Mutating a minibinder against a Rhodoblastus hydrogenase maturation protease

Target, the hydrogenase maturation protease of Rhodoblastus sp.: MKRPIVIGLGNPDRGDDAVGRVVAQILRSHAARRYDVVDAVGEATEILALLEGRENAMLVDACVSGAPAGTIHQIDLQFERAPDKDGAISSHGNGLAQAIGLARALDILPEHCLVYAIEAGAFEPGAAMTPAVAEAANRLVDRILAQLRD

Starting binder: VTRREILERFFRRLFADYQRRMRRARARAGLSDDRDDLEAEDRRLLREFREAMRRLRRIRDRLQ

All structures and binding effects here are computed predictions, not experimental findings.

1. I6T+L63R sends computed binding sharply down. In the starting design, binder I6 (helix 1) packs against target A105 and L106, and binder L63 (helix 2) also meets L106. The variant cannot be placed reliably, perhaps because polar side chains suit this nonpolar patch poorly.

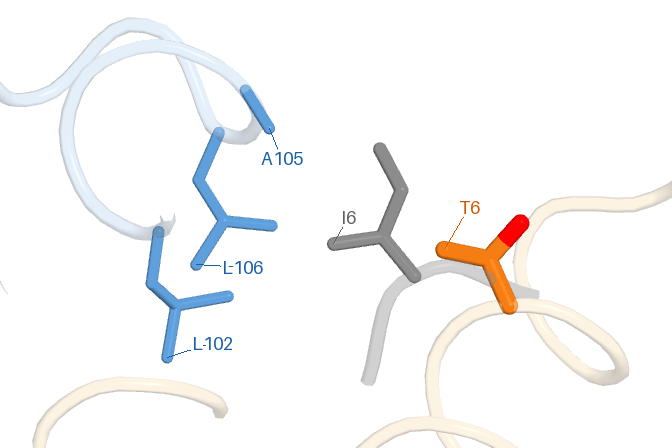
I6T overlaid on the earlier pose near target L102, A105 and L106, with the old side chain gray, the new one orange and target residues blue. Each close-up shows one of several predicted models, with close polar atoms joined by dashes; the discussion ignores those that don't recur across predictions.

2. With L14Y+A52K, computed binding goes far down and the pose becomes uncertain. Binder L14 and A52 originally contact target T45 from different helices. Both replacements are larger and may crowd the threonine.

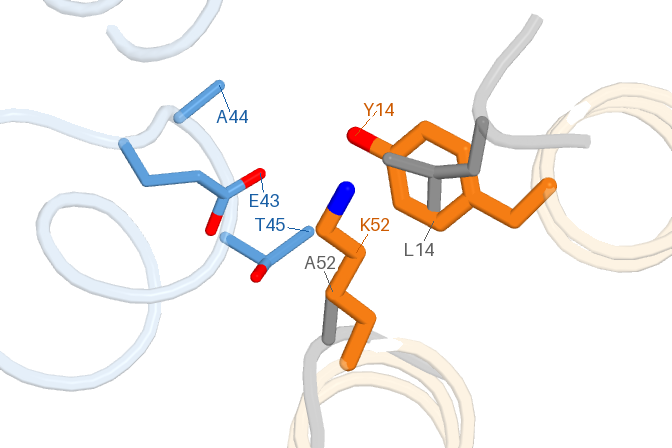
L14Y+A52K with target E43, A44 and T45.

3. Computed binding drops steeply for A52D+R55Y. In the current lead, R55 forms a salt bridge with target E43 and lies against target T45, E46 and A49. No dependable pose remains, plausibly because the variant removes a positive charge and adds a negative one near these glutamates.

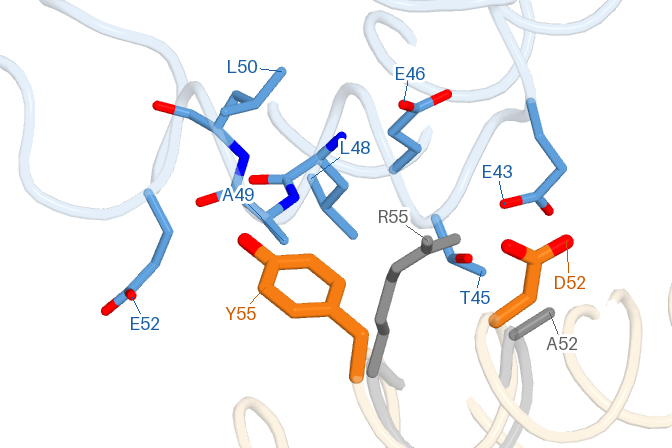
A52D+R55Y overlaid on the earlier pose, with target E43, T45, E46, L48, A49, L50 and E52.

4. L14G+L63P takes computed binding down heavily, leaving no trustworthy pose. It removes the binder leucines that touch target T45 and L106. Glycine has no side chain to pack, and both glycine and proline tend to destabilize helices.

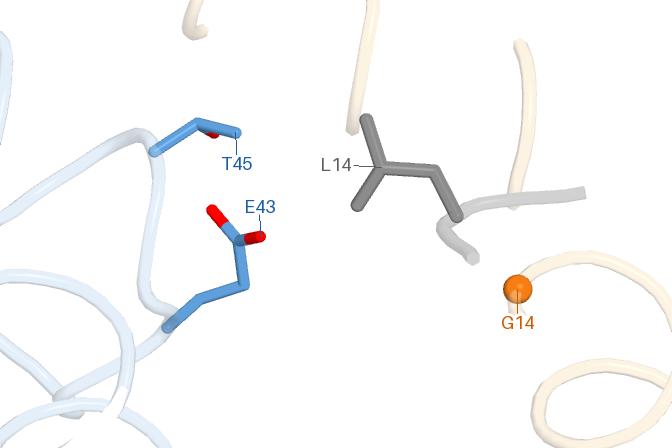
L14G overlaid on the earlier pose, with target E43 and T45.

5. For A52I+R55V, computed binding is again far down, and the binder's placement is unclear. Valine cannot reproduce the salt bridge from R55 to target E43, while isoleucine adds branched bulk where alanine meets target T45. Either could be responsible.

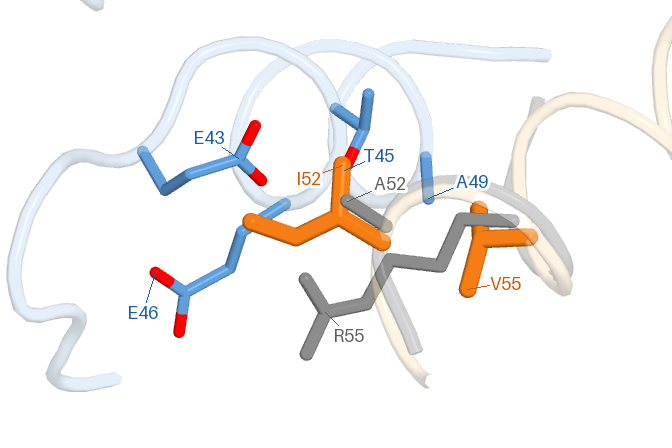
A52I+R55V overlaid on the earlier pose, with target E43, T45, E46 and A49.

6. R55V+R62H brings a large fall in computed binding and no settled pose. The current lead has R55 paired with target E43 and R62 resting against target E52. Valine is neutral and histidine mostly so, which probably weakens attraction to this acidic surface.

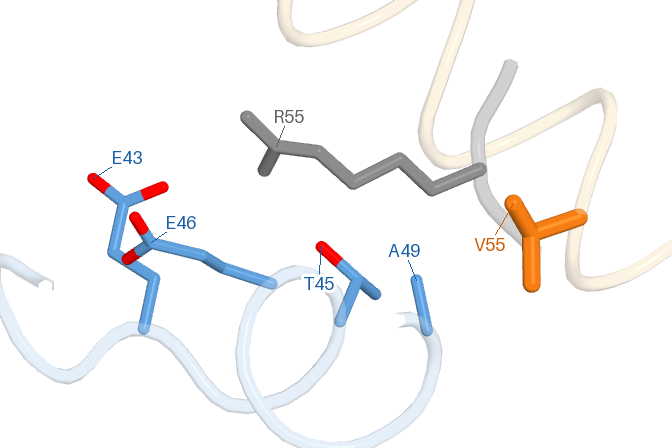
R55V with target E43, T45, E46 and A49.

7. Computed binding goes down sharply with R55Y+L63R. The new arginine restores the binder's net charge, but it replaces a leucine touching nonpolar target L106, while the partner of target E43 is lost. The pose is unreliable, suggesting that where a charge sits matters. The starting design remains the current lead.

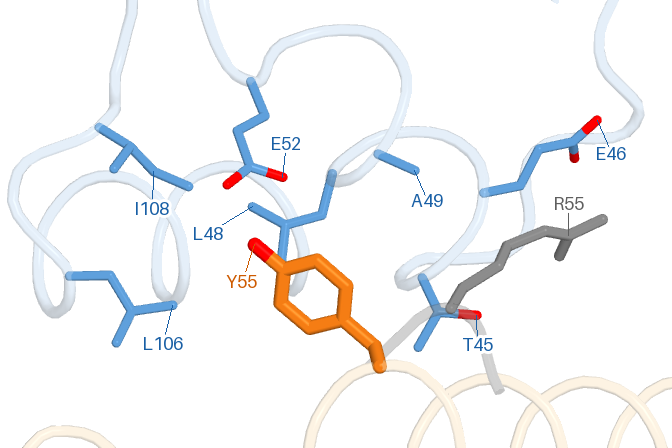
R55Y with target T45, E46, L48, A49, E52, L106 and I108.

8. F10H+R54A moves computed binding up and becomes the current lead. Binder F10 touches target T45 and L102, whereas H10 keeps only L102. Neither arginine nor alanine at binder position 54 contacts the target consistently. A smaller, more polar ring may fit better, or alanine may steady helix 2, but the contacts do not explain the gain.

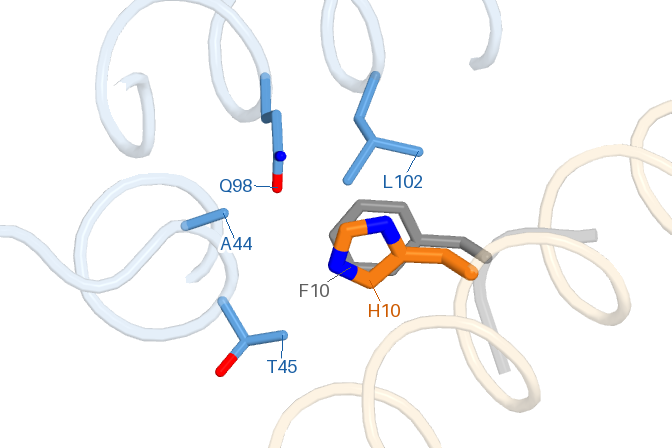
F10H with target A44, T45, Q98 and L102.

9. R13E+L14K pushes computed binding far down. In the current lead, R13 hydrogen-bonds to and packs against target Q98, and L14 meets target T45. The variant reverses one charge and puts another at a nonpolar packing position, and its pose is too uncertain to read new contacts from.

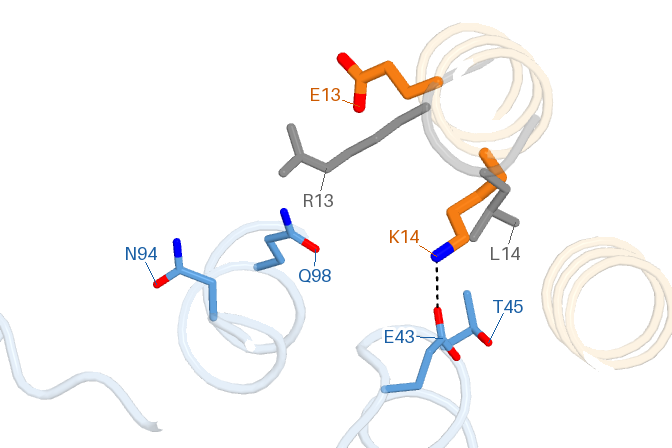
R13E+L14K with target E43, T45, N94 and Q98.

10. A steep drop in computed binding follows A52N+R55Q, with no convincing pose. The current lead's A52 only grazes target E43 and T45, while R55 bridges to E43, hydrogen-bonds to T45 and packs along T45 and E46. Glutamine can donate hydrogen bonds but lacks arginine's charge and reach, and asparagine may be too large for position 52.

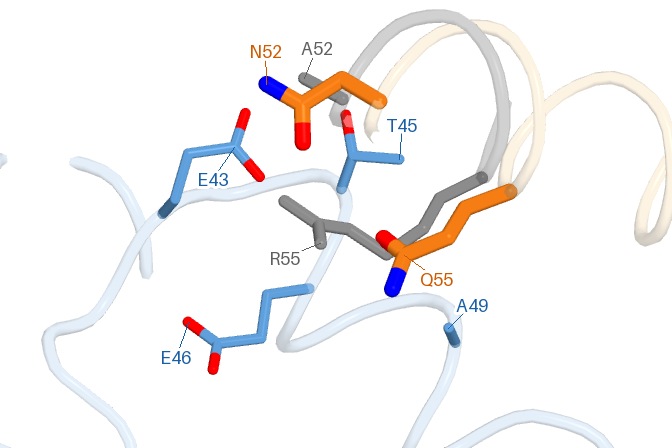
A52N+R55Q with target E43, T45, E46 and A49.

11. With R3K+I6V, computed binding goes up, and both mutations carry forward. Like the arginine, binder K3 hydrogen-bonds to the backbone of target L106 and packs against that residue. It also adds packing and a salt bridge with target D107, a possible source of the gain, though it is not tested alone. Binder V6 is smaller than isoleucine but still nonpolar, and keeps the contacts with target A105 and L106.

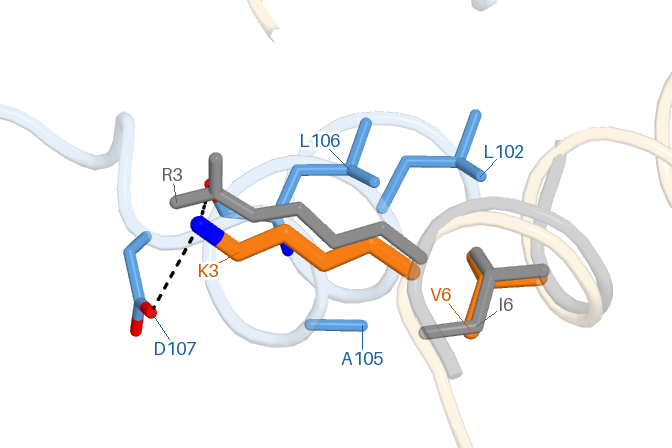
R3K+I6V with target L102, A105, L106 and D107.

12. H10Q+R13L takes computed binding down. Binder Q10 still touches target L102, but L13 loses the arginine's packing against target Q98. Meanwhile, target T45 gains contact with binder A52 and loses it with binder L56. Leucine may lack the reach for Q98, although the loss of the histidine ring could also matter.

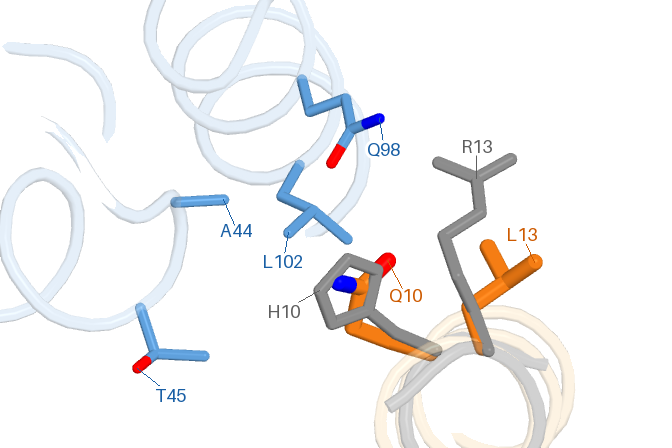
H10Q+R13L with target A44, T45, Q98 and L102.

13. Computed binding rises for R13Y+R62K, which becomes the current lead. Binder Y13 preserves the packing against target Q98, offering a broad ring in place of a flexible chain. Binder K62 keeps the salt bridge that R62 now makes with target E52, but loses the packing there and approaches the like-charged target K2. Binder A52 gains contact with target T45, as it also does in variant 12, so the contacts give no clear reason for the rise.

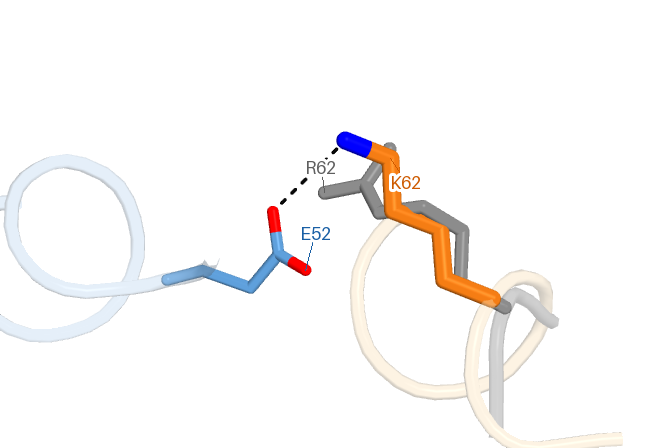
R62K with target E52.

14. Y13K+A52I sends computed binding far down, and the pose is no longer well defined. The mutations replace the ring against target Q98 and enlarge the side chain beside target T45. Earlier leads tolerate a positive residue at binder position 13, so crowding by isoleucine seems the likelier cause.

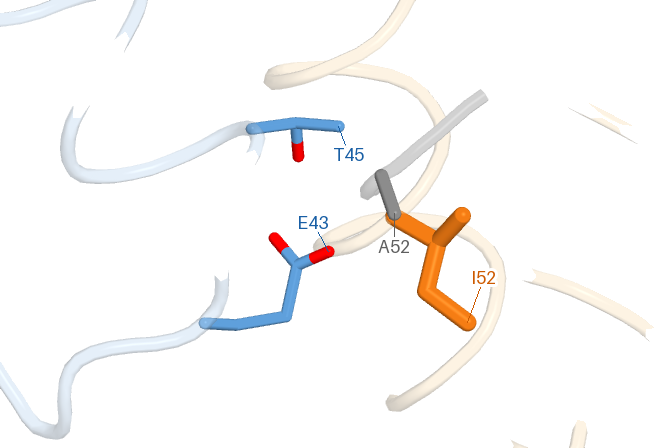
A52I overlaid on the earlier pose, with target E43 and T45.

15. Under R21G+A52L, computed binding falls sharply, with no reliable placement. Binder R21 has no consistent target contact, whereas A52 sits against target T45. Another larger residue at position 52 again suggests tight space, though glycine could also loosen helix 1.

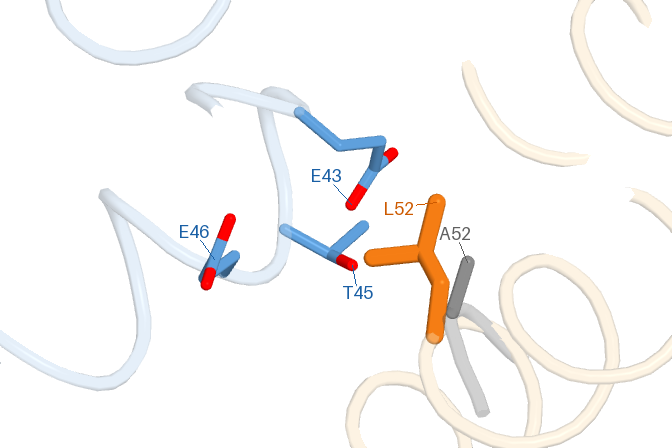
A52L overlaid on the earlier pose, with target E43, T45 and E46.

16. L14S+R44Q brings computed binding down by a wide margin. Binder S14 loses the leucine's packing against target T45, and binder position 44 has no lasting target contact before or after. Losing the leucine is the more likely cause, in keeping with the other variants at position 14.

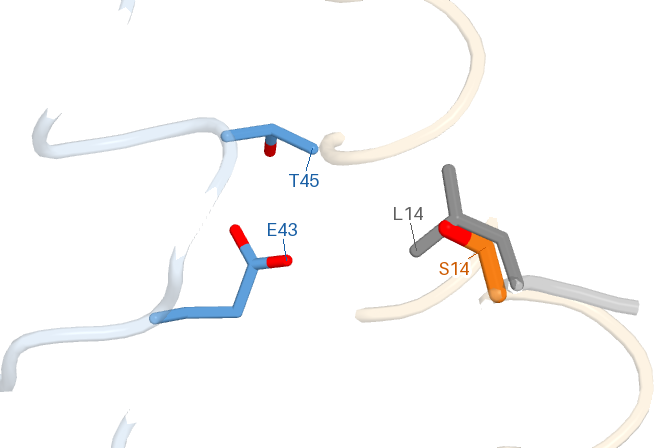
L14S with target E43 and T45.

Variant 13 is the best overall, carrying R3K+I6V+F10H+R13Y+R54A+R62K. Its interface is modelled with confidence, and its computed binding is far above that of the starting design.

Final binder: VTKREVLERHFRYLFADYQRRMRRARARAGLSDDRDDLEAEDRRLLREFREAMARLRRIRDKLQ

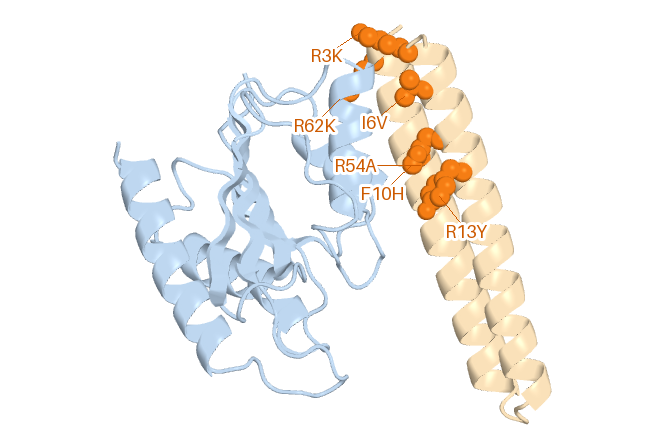
The final complex, with the target pale blue, the binder pale orange and side chains that differ from the start as orange spheres.

Against this target, the predictions favor nonpolar packing flanked by well-placed positive charges. Binder V6, L7 and L63 cover target L106, with V6 also touching A105, and binder I59 meets target L48. Around target T45, the preferred arrangement is binder L14 and L56 with a small A52. Rings at binder positions 10 and 13, histidine and tyrosine in the best design, rest on target L102 and Q98.

For charge, the predictions favor keeping binder R55, which pairs with target E43 and hydrogen-bonds to target T45, and a positive residue at binder position 62 for target E52. Binder K3 hydrogen-bonds to the target L106 backbone. Its salt bridge to target D107 is absent from the final model and may be dispensable.

The predictions argue against enlarging binder A52, neutralizing R55, replacing L14 or L63, and putting glycine or proline in the helices. Every variant carries paired mutations, so these preferences are inferred from recurring patterns and not from isolated effects.